# Designing a minibinder for ribosomal silencing factor RsfS

How can a small helical protein cover a surface that mixes oily side chains with charges? Ribosomal silencing factor RsfS, from a Bacillota bacterium, poses this problem. Burying its hydrophobic groups is generally favorable, but any polar group buried with them needs a partner to replace water. The structures and binding outcomes here all come from computation, and none is measured.

Target sequence: MENSAQRGAKVAARAADWRKAEDVLILKMPEIMADTEYFVICSAPTDVQVRAIVNSITGAMADEGFEILRHEGRGTTNWVLLDYGNVVVHVFLEEDRRYYDLERLWADAERIAWA

Starting binder sequence: MKYDSESSFMLEMAAKLVKYFKEKKNDEAIKENIEKLLEGVMKEYEDSEEIVEEGEALLEELR

This is the structural model for those sequences.
Amino acid sequence: MENSAQRGAKVAARAADWRKAEDVLILKMPEIMADTEYFVICSAPTDVQVRAIVNSITGAMADEGFEILRHEGRGTTNWVLLDYGNVVVHVFLEEDRRYYDLERLWADAERIAWA
Amino acid sequence: MKYDSESSFMLEMAAKLVKYFKEKKNDEAIKENIEKLLEGVMKEYEDSEEIVEEGEALLEELR
Repeated sequence: MENSAQRGAKVAARAADWRKAEDVLILKMPEIMADTEYFVICSAPTDVQVRAIVNSITGAMADEGFEILRHEGRGTTNWVLLDYGNVVVHVFLEEDRRYYDLERLWADAERIAWA
Repeated sequence: MKYDSESSFMLEMAAKLVKYFKEKKNDEAIKENIEKLLEGVMKEYEDSEEIVEEGEALLEELR
């Protein structure tokens, strides 16, 4: 059964996809990440697109009643992090996604279907 | 004083990854990625002595 955290991750992923985010992924986080159950990771080729995707995600999550706890990367578009507690959303400029390679750090994490 | 209860998930994640790396000690490529993460966080929060000092301590612990 889908819990609230997984539902929130799917809301974020669908909002990102609606605004044409690239390579949208949901990862089920391992126990080392404690209270964080899911990462949502996506990217875009330009800073304008990153900002549009972030706005789409924050709007959709708020509409669904998810409270944002932290918004990191303020004033930059290279790596924006939206912390909703059990769900953490990462929106990267495409170049910086390859540089940080969070997917490699969490290569063993289960990928969750969201479409 | 400029602190306001603000914290960095990126730094918290990096600290957990450093701990995991030390316990398993099995992949130099993961070490490199953790270093990149820490350096990125320290650059993003360069105006915070607390975050920069913690980041530097974590880098030293990792190396």

The binder's first helix lies against target Met33, Phe39, Trp79 and Leu81, with polar links to target Arg70 and Glu72 near its beginning. The second helix reaches target Tyr99, Tyr100 and Leu105. Each design mutates the best binder so far, called the incumbent, and is compared with it.

## Design 1

What happens on changing binder phenylalanine 9 to methionine and methionine 10 to glutamine?

Prediction: The design ranks worse. In the first helix, Met9 loses the ring's contacts with target Met33, Phe39 and Val88. Gln10 hydrogen-bonds to the backbone of target Trp79, and the pose shifts. Reduced hydrophobic burial may be the cost, though neither mutation is tested alone.

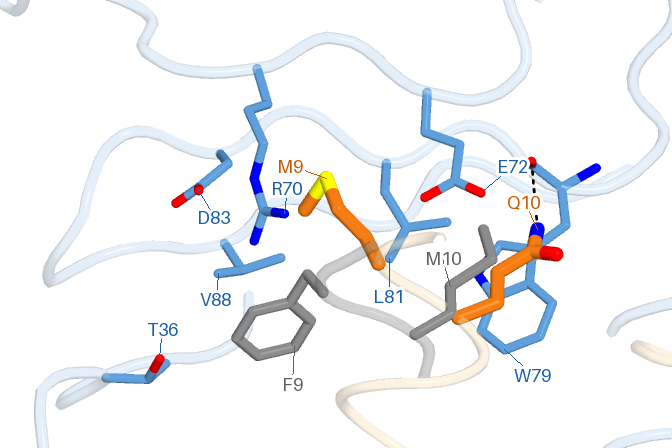
Phenylalanine 9 to methionine and methionine 10 to glutamine near target Glu72, Trp79 and Leu81, with old side chains gray, new ones orange and target residues blue. Only one of the repeated predictions is pictured each time, with dashes for its possible hydrogen bonds; only those that persist from model to model count as bonds in the text.

## Design 2

How does the binder fare with serine 7 to aspartate and phenylalanine 9 to proline?

Prediction: It ranks about level, so the incumbent stays. Loop residue 7 loses its hydrogen bond to target Arg70, and Pro9 touches only target Arg70, Glu72 and Leu81. The pose shifts and binder Met13 trades partners, but the contacts do not clearly explain why these losses are tolerated.

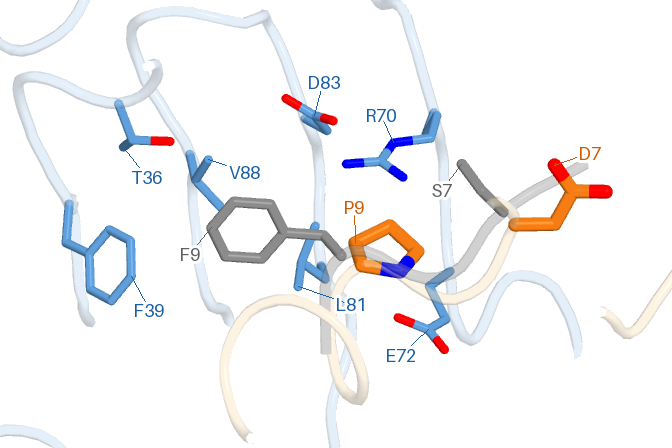
Serine 7 to aspartate and phenylalanine 9 to proline, with target Phe39, Arg70 and Leu81.

## Design 3

What follows from binder phenylalanine 9 to leucine and asparagine 33 to glutamate?

Prediction: This pair ranks worse. Leu9 misses target Met33, Phe39 and Val88. In the second helix, Glu33 forms a salt bridge with target Arg104, but gives up the asparagine's hydrogen bonds to the target backbone and sits near the like-charged target Asp101. Either mutation could be responsible.

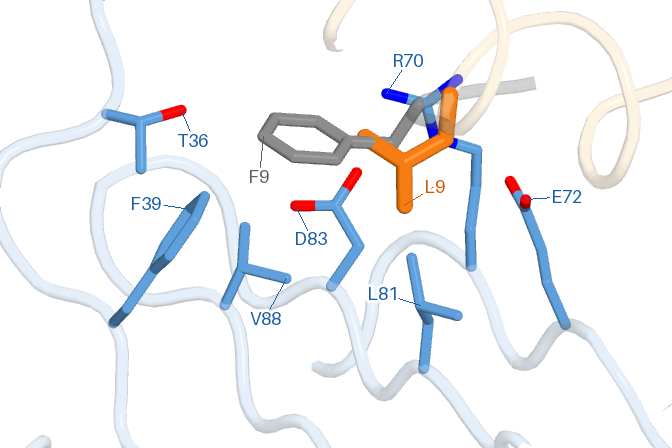
Phenylalanine 9 to leucine, with target Phe39, Leu81 and Val88.

## Design 4

Suppose binder phenylalanine 9 to proline comes with lysine 24 to glycine. What results?

Prediction: The ranking is essentially unchanged, and neither mutation is kept. Pro9 again covers less of the target than phenylalanine, while loop position 24 has no stable target contact in either form. A new contact between binder Met13 and target His90 might offer some compensation.

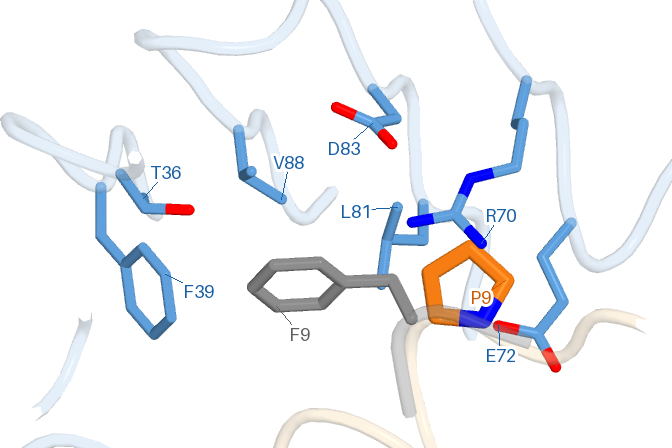
Phenylalanine 9 to proline, with target Arg70, Glu72 and Leu81.

## Design 5

What is the effect of binder asparagine 33 to glutamine?

Prediction: The design ranks better and becomes the incumbent. Asn33 hydrogen-bonds to the backbone of target Tyr100 and Asp101. Gln33 bonds to that of Tyr99 and Tyr100 instead, and rests against Tyr100 and Asp101 as well as Leu105. The extra methylene probably improves the fit while preserving a neutral amide for the backbone.

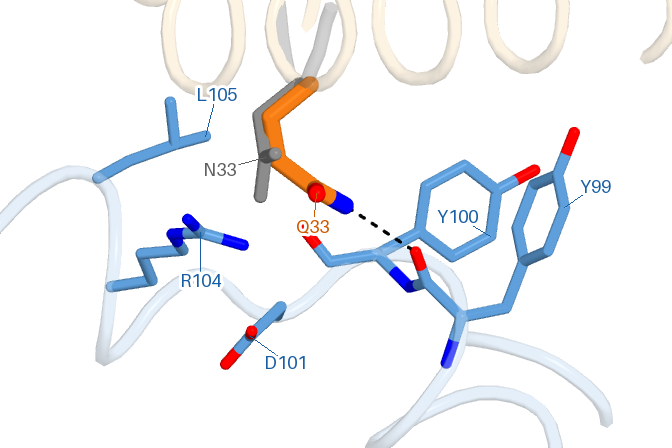
Asparagine 33 to glutamine, with target Tyr99, Tyr100, Asp101 and Leu105.

## Design 6

Where does binder glutamate 12 to methionine leave the ranking?

Prediction: About where it was, and Glu12 stays. This first-helix position exchanges a salt bridge with target Arg70 for a glancing contact with target Met33. The bridge seems dispensable, perhaps because water competes well for exposed charges.

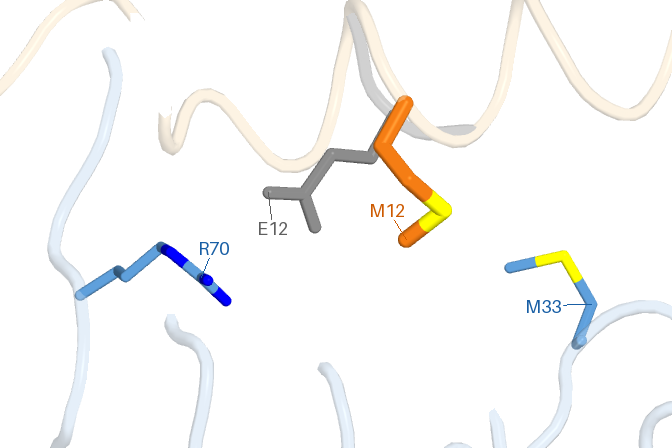
Glutamate 12 to methionine, with target Met33 and Arg70.

## Design 7

How do binder phenylalanine 9 to glycine and lysine 36 to tyrosine perform?

Prediction: Together they rank worse. Gly9 keeps the backbone hydrogen bond to target Glu72 but loses all of the ring's packing. Tyr36, in the second helix, lies against target Tyr99 as the lysine does. The vacated space and glycine's weak helix preference are plausible causes, though the tyrosine may contribute.

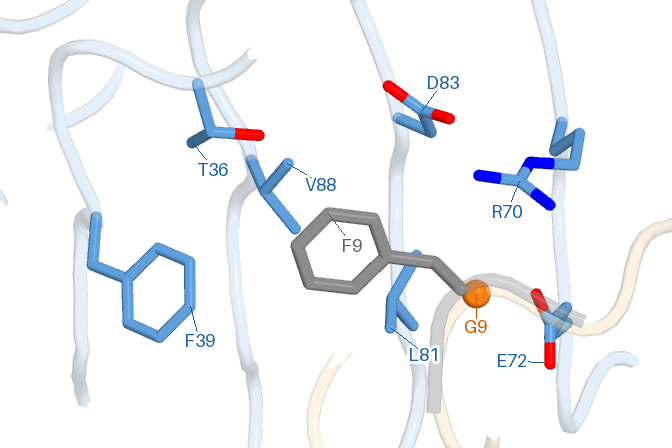
Phenylalanine 9 to glycine, with target Phe39, Glu72, Leu81 and Val88.

## Design 8

What comes of binder phenylalanine 9 to tyrosine and glutamate 44 to isoleucine?

Prediction: A new incumbent emerges, as the pair ranks better. Tyr9 preserves the ring's hydrophobic contacts and adds a hydrogen bond to target Thr36. In the second helix, Glu44 only grazes the target, whereas Ile44 meets target Trp79, as binder Val41 now does too. Both the satisfied hydroxyl and the added cover for tryptophan could help.

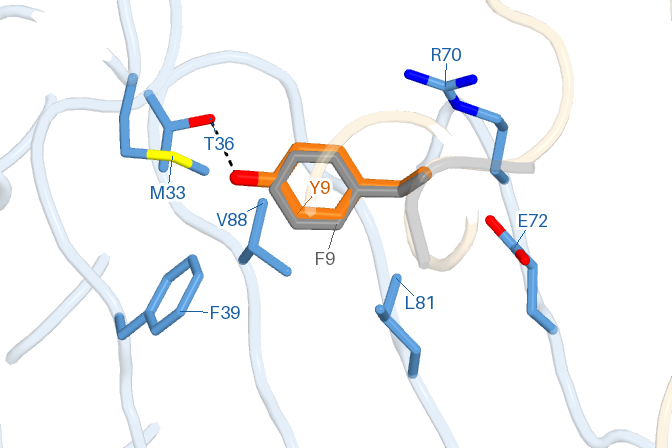
Phenylalanine 9 to tyrosine, with target Met33, Thr36, Phe39 and Leu81.

## Design 9

What if the binder takes aspartate 4 to serine and tyrosine 20 to lysine?

Prediction: It ranks better, and both mutations carry forward. Loop position 4 makes no lasting target contact before or after. In the first helix, Tyr20 rests on target Ile32, while Lys20 forms a salt bridge with target Asp108. Charge pairing is a likely benefit, although it is not separated from the removal of Asp4.

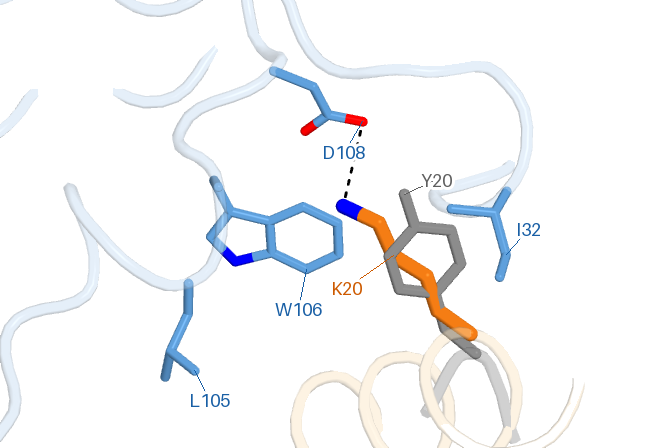
Tyrosine 20 to lysine, with target Ile32, Trp106 and Asp108.

## Design 10

How do binder serine 8 to glutamate and tyrosine 9 to phenylalanine compare with the incumbent?

Prediction: They rank far worse, and no reliable binding arrangement is found. In the incumbent, loop residue Ser8 hydrogen-bonds to target Glu72, so a glutamate here might be repelled. Phe9 lacks the hydroxyl suited to target Thr36, but earlier incumbents accommodate it, which points suspicion toward Glu8.

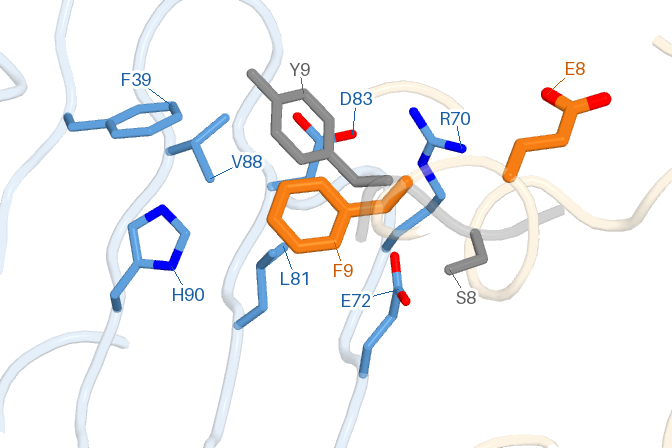
Serine 8 to glutamate and tyrosine 9 to phenylalanine, laid onto the earlier design's pose, with target Phe39, Arg70 and Glu72.

## Design 11

What does binder serine 7 to aspartate do alone?

Prediction: The design ranks much the same and is not adopted. Ser7's hydrogen bond to target Arg70 gives way to marginal contact with Arg70 and Glu72. The backbone of binder Glu6 bonds to that arginine instead, which may offset the loss.

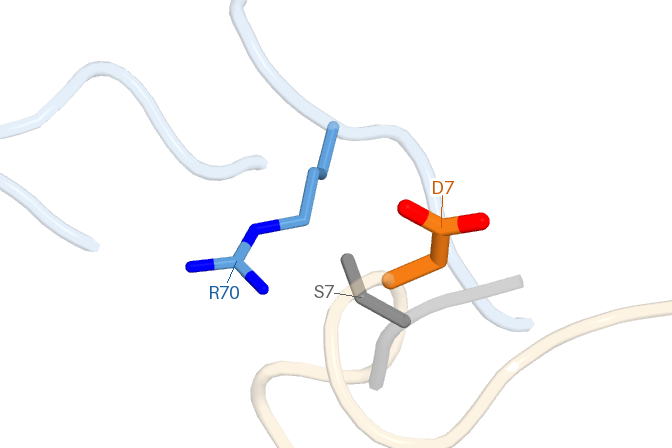
Serine 7 to aspartate, with target Arg70.

## Design 12

What results from binder serine 8 to glutamate with glutamine 33 to isoleucine?

Prediction: The design ranks far worse, with no trustworthy pose. Isoleucine cannot reproduce Gln33's side-chain hydrogen bonds to the backbone of target Tyr99 and Tyr100. Glu8 may again conflict with target Glu72. It appears in both designs lacking a dependable pose, but is never tested alone.

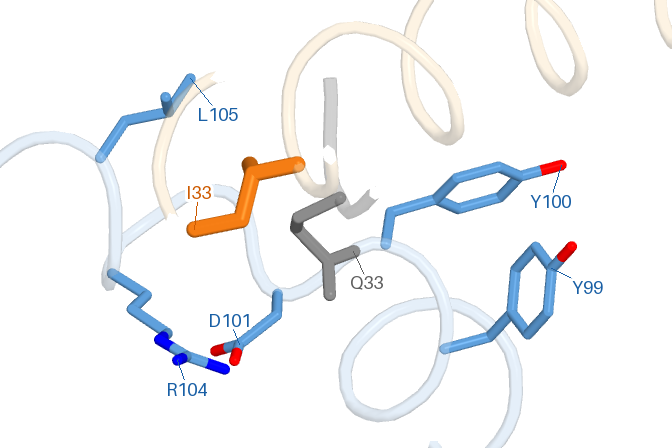
Glutamine 33 to isoleucine, with target Tyr99, Tyr100 and Asp101.

## Design 13

How does the interface respond to binder glutamate 12 to tyrosine and leucine 37 to phenylalanine?

Prediction: The ranking holds about steady, as does the incumbent. Tyr12 trades the salt bridge with target Arg70 for packing and a hydrogen bond to the backbone of target Met33. In the second helix, Phe37 adds target Leu102 and Leu105 to the leucine's partners, Trp79 and Tyr100. Binder Met13 loses target Met33 and His90, possibly cancelling these gains.

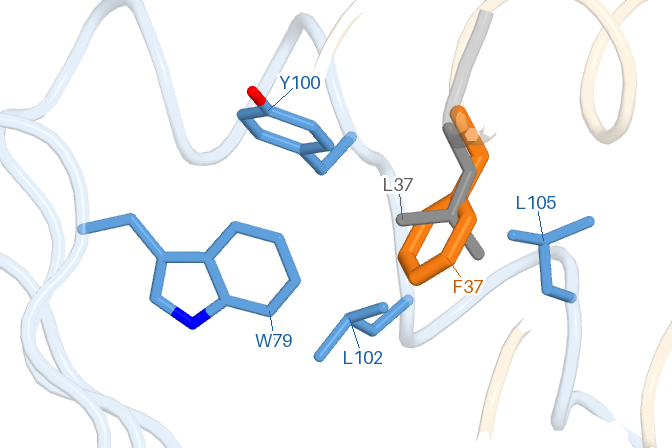
Leucine 37 to phenylalanine, with target Trp79, Tyr100, Leu102 and Leu105.

## Design 14

What follows binder methionine 10 to leucine and isoleucine 44 to leucine?

Prediction: This design ranks far worse. Leu10 retains methionine's partners, target Glu72, Trp79 and Leu81. Position 44 moves from a now faint contact with target Trp79 to Gly73, and binder Met13 loses target His90 and Leu102. Altered side-chain shape may disturb the fit, but the contacts poorly explain so large a drop.

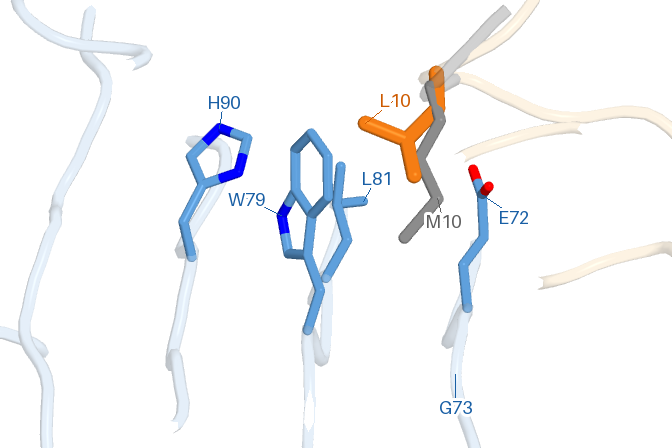
Methionine 10 to leucine, with target Glu72, Trp79 and Leu81.

## Design 15

What is the outcome of binder tyrosine 9 to proline?

Prediction: Proline ranks worse. It loses the hydrogen bonds to target Thr36 and Glu72, along with packing against target Met33, Phe39 and Val88. Since proline roughly matches phenylalanine in designs 2 and 4, tyrosine's hydroxyl may be the difference, although the surrounding binder also differs.

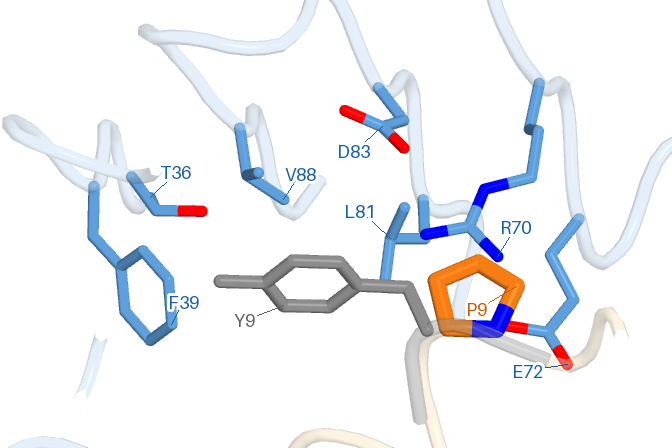
Tyrosine 9 to proline, with target Thr36, Phe39, Glu72 and Val88.

## Design 16

How does the binder do with glutamate 12 to phenylalanine and lysine 24 to glycine?

Prediction: It ranks better and replaces the incumbent. Phe12 gives up the salt bridge with target Arg70 to lie against target Met33, and binder Lys19 reaches target Ile32. Position 24 still has no stable target contact, though glycine might ease the loop. Tyr12 also covers that methionine in design 13 without a net gain, so the ring cannot safely take the credit.

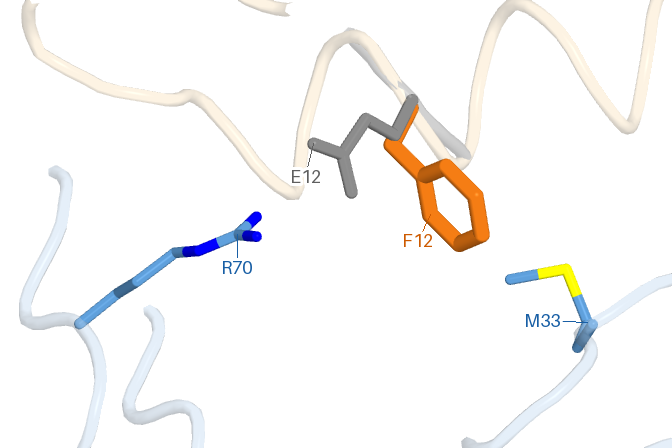
Glutamate 12 to phenylalanine, with target Met33 and Arg70.

## Design 17

What happens with binder glutamine 33 to phenylalanine?

Prediction: It ranks far worse. The ring contacts target Trp79, Tyr100, Leu102 and Leu105, but glutamine's hydrogen bonds to the target backbone vanish, and binder Leu37 loses target Tyr100. Hydrophobic bulk apparently cannot replace a well-placed amide here.

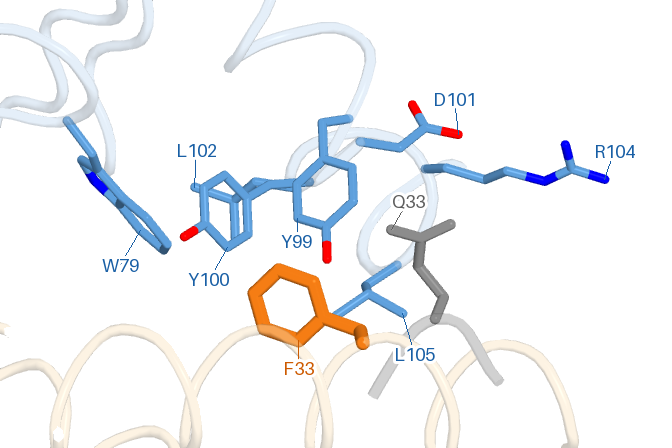
Glutamine 33 to phenylalanine, with target Trp79, Tyr99, Tyr100 and Leu105.

## What this target wants

Design 16 is the overall best. It ranks far better than the start and has a confidently predicted interface, with Ser4, Tyr9, Phe12, Lys20, Gly24, Gln33 and Ile44 as its new residues.

Final binder sequence: MKYSSESSYMLFMAAKLVKKFKEGKNDEAIKEQIEKLLEGVMKIYEDSEEIVEEGEALLEELR

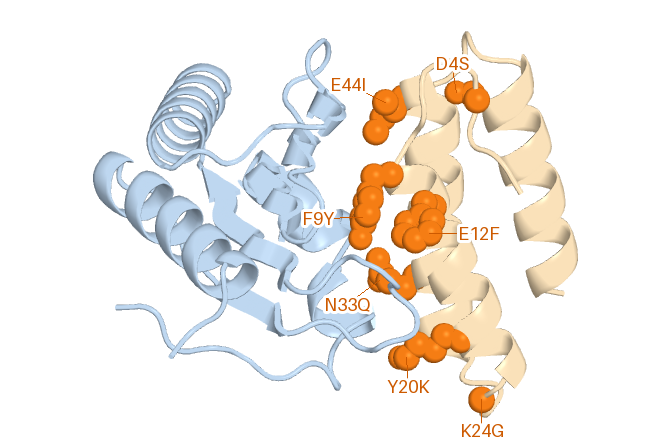
The final complex, with the target pale blue, the binder pale orange and side chains that differ from the start as orange spheres.

The predictions favor a hydrophobic core with precisely placed polar groups. Binder position 9 does best with tyrosine, which covers target Met33, Phe39, Leu81 and Val88 and hydrogen-bonds to Thr36. Position 33 favors glutamine's neutral amide against the backbone of target Tyr99 and Tyr100. Binder Met10, Met13, Leu37 and Val41 supply nonpolar cover for target Trp79, while binder Ser8 and Tyr45 hydrogen-bond to target Glu72. With support only from paired mutations, the predictions also favor a positive charge at position 20 near target Asp108 and phenylalanine at 12 over target Met33.

They disfavor phenylalanine at binder position 33 and proline in place of Tyr9. Less certainly, they argue against glutamate at 8, glutamate or isoleucine at 33, glycine, leucine or methionine at 9, and leucines at 10 and 44 together. Polar links from positions 7 and 12 to target Arg70 appear optional.